# Fitting an antibody to the surface of a HigB toxin

A surface that mixes greasy side chains, charges and exposed backbone is awkward to bind. A partner has to cover the nonpolar parts while compensating the polar groups for the water they lose. This site on a Pasteurellaceae HigB family toxin, from a type II toxin-antitoxin system, posed that problem for an antibody Fv.

Target sequence: MIILGKNKLYAYVKKHPNAKSSIEDWIAIMETVQFKKPQDIKDCFRSVDFLAKNHCIFNISGNNHRLFVKVVYVAGNMIVRWIGTHSEYDKVDFNKLIDKGESNETIN

Starting antibody: VH: EVQLVESGGGLVQPGGSLRLSCAASGFTLGDDDTHWVRQAPGKGLEWVARIKPKDGDTRYADSVKGRFTISADTSKNTAYLQMNSLRAEDTAVYYCARPDPNSDFRSYDFDYWGQGTLVTVSS VL: DIQMTQSPSSLSASVGDRVTITCRASQDYGLVSPRSLAWYQQKPGKAPKLLIYWARLLKSGVPSRFSGSGSGTDFTLTISSLQPEDFATYYCQQNLDDPWTFGQGTKVEIK

Predicted complex (target, then binder):
Amino acid sequence: MIILGKNKLYAYVKKHPNAKSSIEDWIAIMETVQFKKPQDIKDCFRSVDFLAKNHCIFNISGNNHRLFVKVVYVAGNMIVRWIGTHSEYDKVDFNKLIDKGESNETIN
Amino acid sequence: EVQLVESGGGLVQPGGSLRLSCAASGFTLGDDDTHWVRQAPGKGLEWVARIKPKDGDTRYADSVKGRFTISADTSKNTAYLQMNSLRAEDTAVYYCARPDPNSDFRSYDFDYWGQGTLVTVSS
Amino acid sequence: DIQMTQSPSSLSASVGDRVTITCRASQDYGLVSPRSLAWYQQKPGKAPKLLIYWARLLKSGVPSRFSGSGSGTDFTLTISSLQPEDFATYYCQQNLDDPWTFGQGTKVEIK
């Protein structure tokens, strides 16, 4: 997969150094595989929440951090939309973020 | 910290029995498989058996099937290898091994190993 | 059963040398997910230590001179500049299908 929005991950690691190795592992896995359908992601990760419009939420370092992405299966893209701590995650309405749309999801 | 400690090795006669224990600390058995891997003196690694503690699903190498039984007691956080009808070729260091229980992704790689316990089958 | 064949079975090398070890699977690993090829290092009297998982991903704390590559049936472990602490026996392992099998090992010795 091609990861778009990696800068959000690097910025998060600067603020949360304890997430560094787990985020680096997530990046390495995503860059070595091609996911064609949601089941392919389920087969690789212990816990993933699937949301509308091909969005999903990964658990990073167990439940300590959450990573919200849009998957474009046809193009093989992972679009990083948000990353945060568990407590920040509890405060976010992801259905509202999905409804807003993001300009970088128009990559074709 | 995740730690595995084997015990129960020793000298036993052919046809005898021995029970190995793998005590886990720093995590709870039940999320991933626990494996036994053995190494005969001067030889390579041989996978022996695995158990999924959550549902008790077990698998064995053909060389030990019918003679060895793997089990787990989640209340004691311990896996066991019951070895019956022992043969000279079962002489080895026995390791318990498992994936990283704190990993975010599914893996069957052995990230944690015990120190090993020696089983010698000799008359 | 998937058999794993390592080459060479032993090699002699000097500190600073580039070392390459190969591992061949008897069946194609054309996995969608997860890839179950690992590399381990073992020193005498010690338990094996995981170096590389998913054929190419470096385990945390493993020096960057180690790298893994390969696909299908052919996989390699490379040590770009051999250090004194790297003299050990190396094993590849598959756990795609039971029985989970190891290669026979490759002993890396001081020249």

The structures and binding effects described here were all computed, and none was measured. The prefixes H: and L: mark the antibody's heavy and light chains, numbered sequentially rather than by an antibody scheme, and unprefixed residues belong to the toxin. Each mutant was built on and compared with the incumbent, the best design up to that point.

## H:D104N + H:R106S

According to the model, this pair likely diminished binding, and it was dropped. In the CDR-H3 loop, H:Asp104 had paired its backbone with that of Arg46, rested against Ile60 and hydrogen-bonded to the backbone of Ser61 and Gly62. H:Arg106 had bonded to the backbone of Lys42, Cys44 and Phe45. The mutant could not be placed reliably, so either the lost carboxylate or serine's short reach might have been responsible.

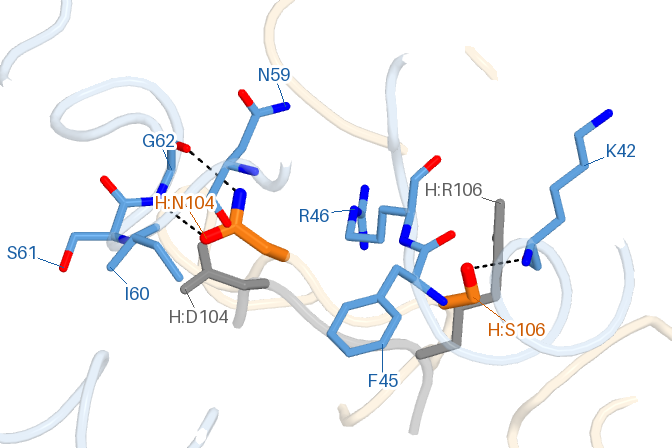
H:D104N + H:R106S near Lys42, Arg46, Ser61 and Gly62, with old side chains in gray, new ones in orange and toxin residues in blue. Throughout, dashed lines are the polar contacts of just the one model drawn; only those that persist from model to model count as bonds in the text.

## H:F105Y + H:R106Y + L:V32K + L:L57I

Carrying these mutations, the antibody was predicted to bind better, and it became the incumbent. H:Tyr105 kept phenylalanine's contacts with Ile29 and Phe45 and also reached Asp25. H:Tyr106 gave up arginine's bonds to Lys42 and Phase45's position but lay along Asp43 through Arg46, still paired with the Cys44 backbone.

L:Ile57 added Thr32 to leucine's contacts with Ala28 and Ile29, L:Lys32 lost valine's faint touch on Asp40, and L:Arg35 settled against Cys44. Broader packing plausibly helped, though no single mutation could be credited.

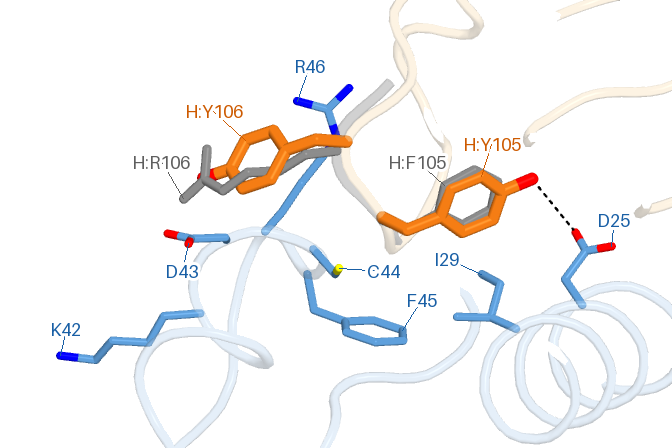
H:F105Y + H:R106Y with Asp25, Ile29 and the stretch from Lys42 to Arg46.

## H:D100Y + L:R56S

The predicted binding outlook for this pair was strongly negative, so the incumbent stood. H:Asp100 had only grazed Arg46, while L:Arg56 in CDR-L2 had leaned on Thr32. No dependable structure emerged to show whether crowding by tyrosine or the loss of arginine's reach mattered more.

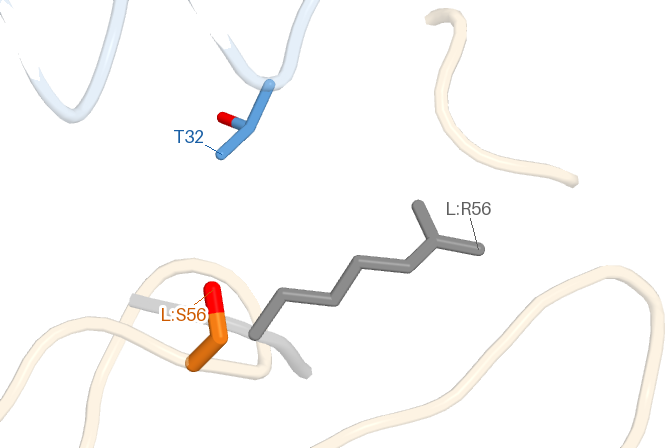
L:R56S beside Thr32.

## H:D104L + L:I57H

The model indicated that these mutations likely weakened binding greatly, and neither was kept. Leucine had no side-chain oxygen to take over aspartate's bonds to Ser61 and Gly62. Histidine put a polar ring where isoleucine had covered Ala28, Ile29 and Thr32. Both were plausible mismatches, but the mutant's position was too uncertain to confirm either.

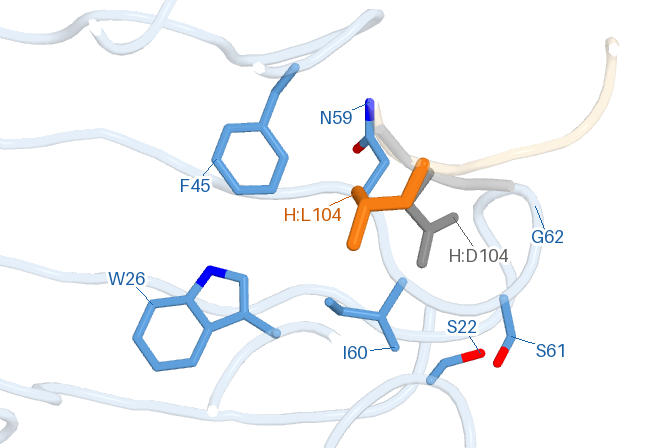
H:D104L among Trp26, Phe45, Ile60, Ser61 and Gly62.

## H:Y105D + L:Y53T

With this pair, the antibody was expected to bind far worse than the incumbent, which stayed. H:Tyr105 had covered Asp25, Ile29 and Phe45, and the framework residue L:Tyr53 had brushed the first two. The mutant found no convincing fit. Removing both rings probably left the nonpolar patch uncovered, and the new aspartate may have repelled Asp25.

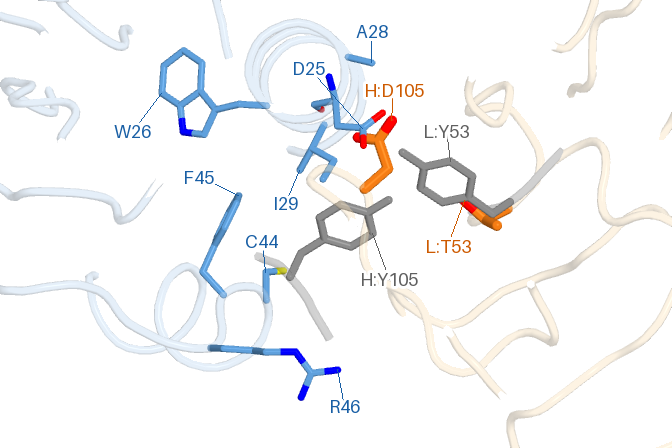
H:Y105D + L:Y53T laid onto the earlier design's pose, near Asp25, Ile29 and Phe45.

## L:Y53F

The computed outlook for L:Y53F was positive, and it was carried forward. Where tyrosine had skimmed Asp25 and Ile29, phenylalanine packed against Ile29, and the backbone of L:Ser60 gained a hydrogen bond to Asp25. Deleting one hydroxyl apparently let the ring and its neighbors sit more comfortably on the helix.

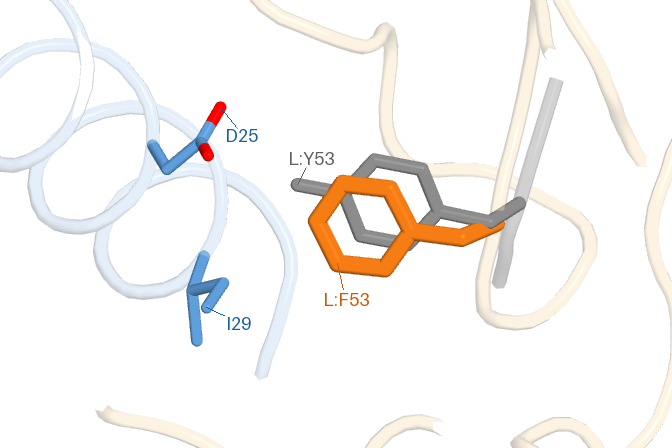
L:Y53F beside Asp25 and Ile29.

## L:K59Q

By the model's account, L:K59Q likely reduced binding, so lysine stayed. This CDR-L2 residue had formed a salt bridge with Asp25, whereas neutral glutamine held no lasting contact. L:Phe53 also left Ile29, L:Ile57 left Thr32 and L:Arg35 lost a bond to Asp43, although H:Asp100 gained one to Arg46. The charge pair may have steadied the light chain.

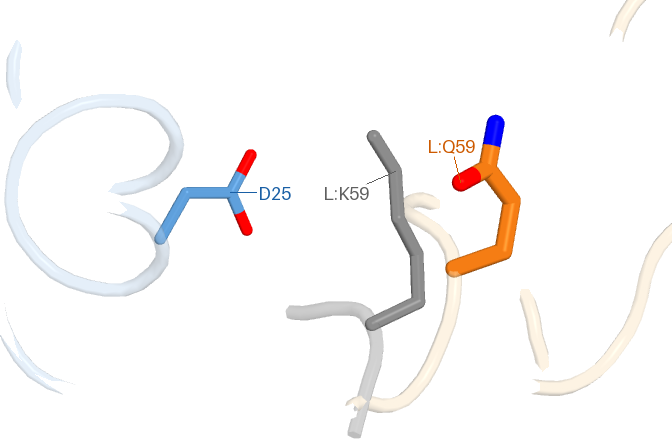
L:K59Q beside Asp25.

## H:S103Y + H:D104W

Bearing these two aromatics, the antibody was predicted to bind far worse, and both were discarded. H:Ser103 and H:Asp104 had each held Arg46 through their backbones, and the aspartate had also engaged Ser61 and Gly62. Bulky rings may have disrupted that close approach, but there was no trustworthy complex to inspect.

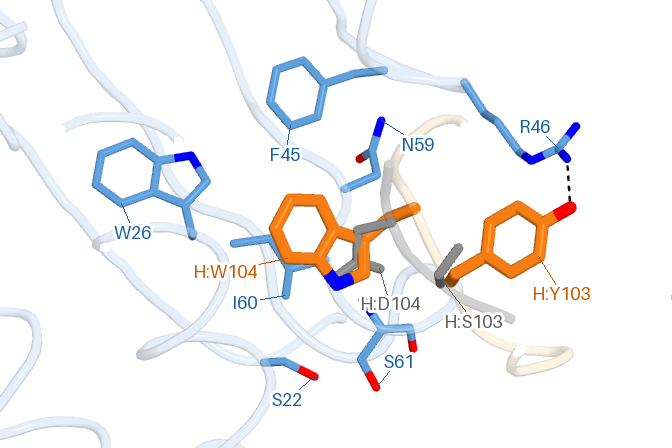
H:S103Y + H:D104W near Trp26, Phe45, Arg46 and Ile60.

## L:R35K + L:F53M

The binding forecast for this pair was negative, leaving the incumbent in place. L:Arg35 in CDR-L1 had touched Asp43 and Cys44 and bonded to the Asp43 backbone, but lysine kept only Cys44. Methionine lost phenylalanine's hold on Ile29, and the L:Lys59 salt bridge disappeared too. Preserving charge and greasiness seemingly fell short once the shapes changed.

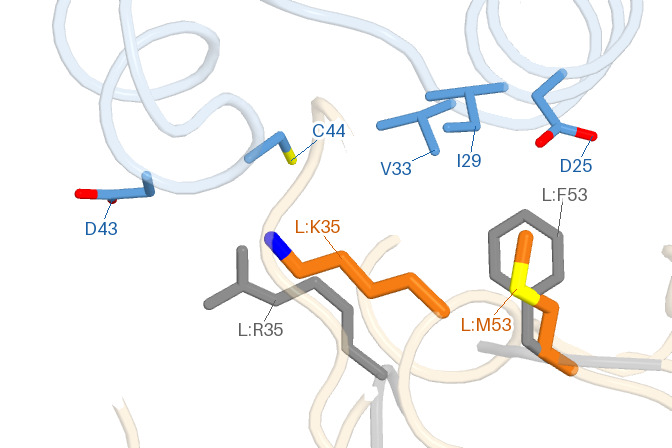
L:R35K + L:F53M with Asp25, Ile29, Asp43 and Cys44.

## H:S103K + L:L31V

The model suggested that this pair likely enhanced binding, and both mutations joined the incumbent. H:Lys103 made the same backbone bond to Arg46 as serine had, and neither leucine nor valine at L:31 held a steady contact. The contacts did not explain the gain.

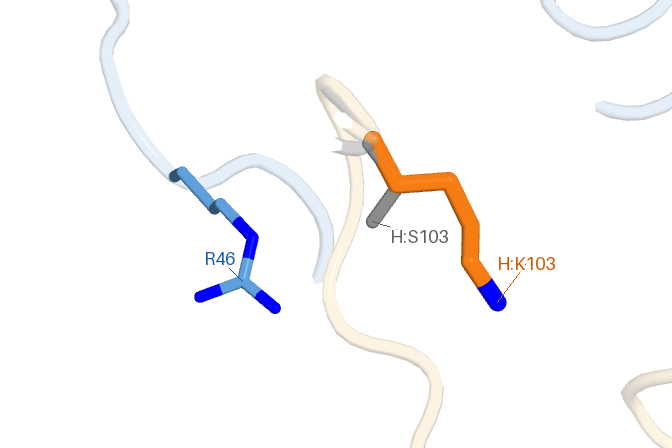
H:S103K beside Arg46.

## H:D55S + H:P101L

With these mutations, predicted binding was about the same as the incumbent's, and they were not adopted. Position H:55 in CDR-H2 had no stable contact before or after. H:Leu101 just reached Arg46, which proline had not engaged, so the interface changed little.

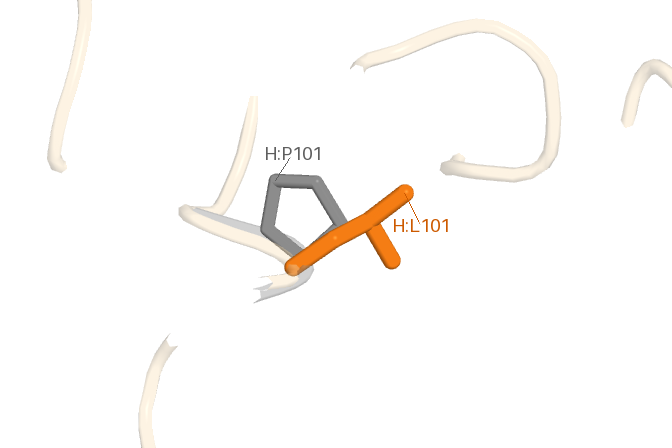
H:P101L, with no toxin residue close enough to be drawn.

## H:D33Y + H:Y105F + H:Y106R + L:I57L

The modelled outlook for this set was strongly negative, and it was rejected. H:Phe105 kept its packing but lacked the hydrogen bond that tyrosine by then made to Asp25, and L:Ser60 lost its bond to the same residue. L:Leu57 slipped off Ala28, while H:33 stayed out of contact. H:Arg106 regained its bonds to the Lys42 and Phe45 backbone, apparently without making up the deficit. Three of these mutations were reversions, which supported the earlier changes as a group.

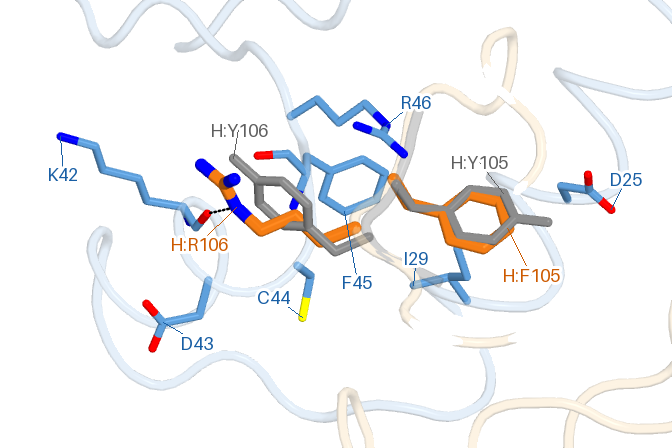
H:Y105F + H:Y106R with Asp25, Ile29 and Lys42 through Arg46.

## H:P101Q + H:D104Y + L:R35L + L:K59L

In the model, this combination likely cut binding sharply, and the incumbent remained. H:Tyr104 found new packing and hydrogen bonds at Ser22 and Trp26 but abandoned Ser61 and Gly62. L:Leu59 lost the Asp25 salt bridge. L:Leu35 rested on Cys44, which arginine had only skimmed, and H:Gln101 grazed Arg46. The new contacts seemed a poor trade for the charged interactions lost.

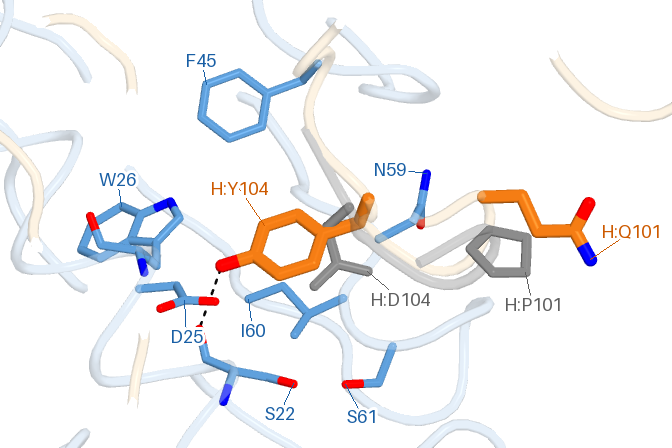
H:P101Q + H:D104Y with Ser22, Trp26, Phe45 and Ile60.

## L:F53Y

With the hydroxyl restored, the antibody was predicted to bind far worse, so phenylalanine stayed. L:Tyr53 exchanged packing on Ile29 for a hydrogen bond to Asp25, while H:Tyr105 and L:Ser60 both lost theirs to that residue. The hydroxyl appeared to compete for a carboxylate that already had good partners, a reminder that a new hydrogen bond can cost more than it brings.

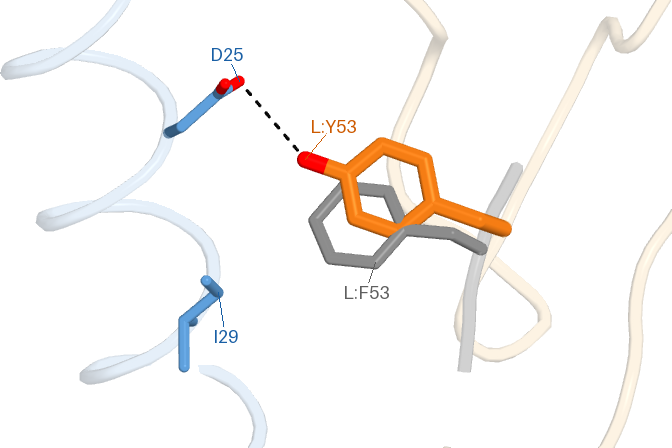
L:F53Y beside Asp25 and Ile29.

## H:D104G + H:S107T

The computed binding outlook here was strongly unfavorable, and the pair was dropped. Glycine preserved the backbone pairing with Arg46 but lost Ile60, Ser61 and Gly62, although H:Asn102 picked up a backbone bond to Gly62. Serine and threonine at H:107 both merely brushed Arg46. That made the missing aspartate side chain the likelier cause, perhaps along with a floppier loop, though it was not tested alone.

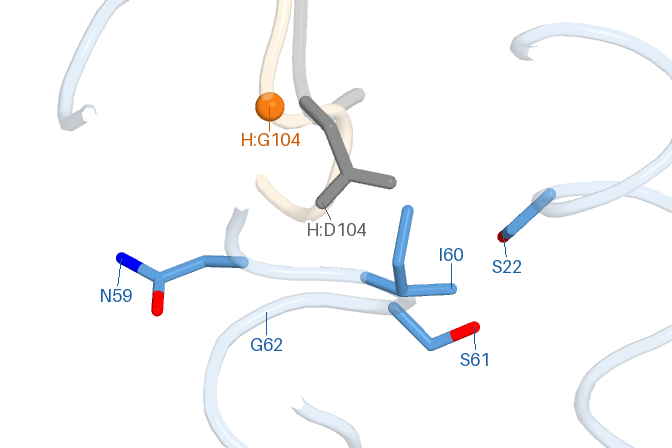
H:D104G near Ile60, Ser61 and Gly62.

## H:Y106R + L:I57L + L:K59Q + L:P99L

The model implied that these mutations likely diminished binding greatly, and none was retained. H:Arg106 lost tyrosine's contact with Phe45 and brought its positive charge close to Arg46. L:Leu57 lost Thr32, L:Gln59 lost the Asp25 salt bridge, and L:Phe53 came off Ile29. Position L:99 in CDR-L3 had no steady contact either way. Repulsion and a looser hold on the helix could both have contributed.

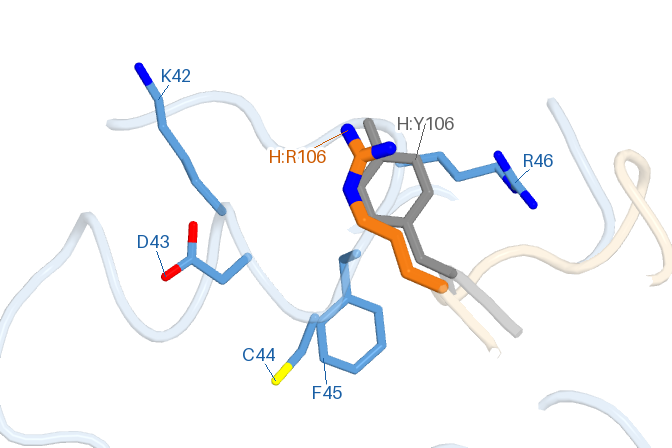
H:Y106R alongside Lys42 through Arg46.

## H:P101L + L:P99L

Carrying both leucines, the antibody was predicted to bind better, and it became the incumbent. Unlike proline, which has no backbone NH, H:Leu101 hydrogen-bonded to Arg46 through its main chain. L:Leu99 made no steady contact, but L:Val31 now met Asp40 and Cys44, and L:Lys32 met Asp43. Meanwhile, the L:Lys59 salt bridge was lost, L:Phe53 left Ile29 and L:Ile57 left Thr32.

Replacing the prolines may have let the loops resettle. Each mutation had appeared before in a mutant that brought no gain, so neither could take the credit alone.

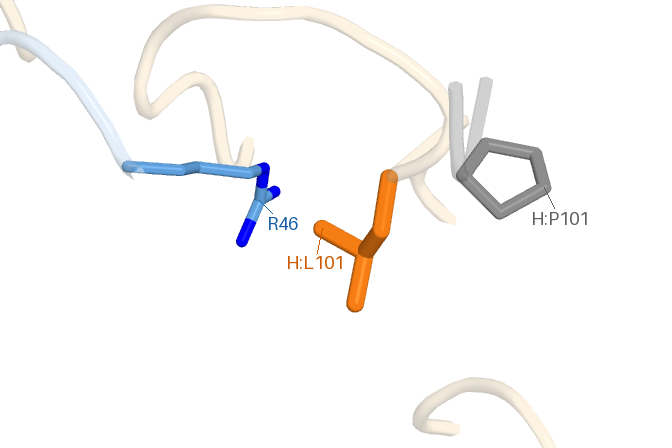
H:P101L beside Arg46.

## The resulting design

That last mutant was the best overall, with far better predicted binding than the start and a confidently modelled interface. It carried H:P101L + H:S103K + H:F105Y + H:R106Y and L:L31V + L:V32K + L:Y53F + L:L57I + L:P99L.

Final antibody: VH: EVQLVESGGGLVQPGGSLRLSCAASGFTLGDDDTHWVRQAPGKGLEWVARIKPKDGDTRYADSVKGRFTISADTSKNTAYLQMNSLRAEDTAVYYCARPDLNKDYYSYDFDYWGQGTLVTVSS VL: DIQMTQSPSSLSASVGDRVTITCRASQDYGVKSPRSLAWYQQKPGKAPKLLIFWARILKSGVPSRFSGSGSGTDFTLTISSLQPEDFATYYCQQNLDDLWTFGQGTKVEIK

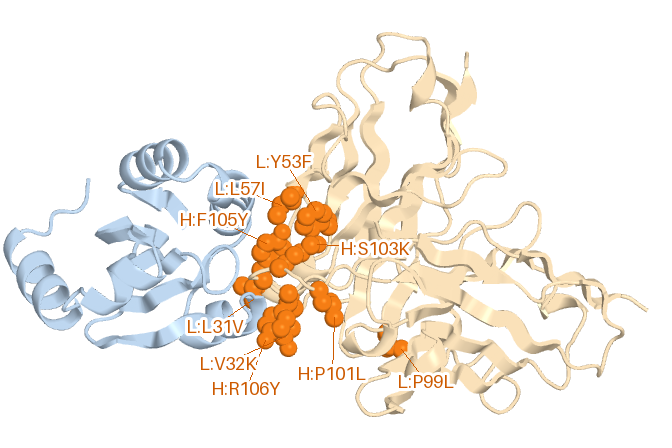
The final complex, with the toxin in pale blue, the antibody in pale orange and side chains that differ from the start as orange spheres.

## What the target wanted

The predictions favored a CDR-H3 that held Arg46 through its backbone at H:101, H:103 and H:104, with a compact aspartate at H:104 facing Ser61 and Gly62. Every replacement of that aspartate fared worse, although each came with other mutations. Tyrosines were favored as a pair, H:Tyr105 covering Ile29 and Phe45 while bonding to Asp25, and H:Tyr106 lying along Asp43 through Arg46.

On the light chain, the favored design laid nonpolar L:Ile57 and the never-varied L:Trp54 around Ile29. Arginines supplied polar contacts, L:Arg56 to Glu31 and Thr32, and L:Arg35 to the Asp43 backbone. Single mutations supported phenylalanine over tyrosine at L:53 and lysine over glutamine at L:59, even though their contacts faded in the final structure.

The predictions argued against a competing hydroxyl at L:53 and, less directly, against an acid facing Asp25, an arginine at H:106 beside Arg46, and trading the hydrogen bonds of H:Asp104 for bulk.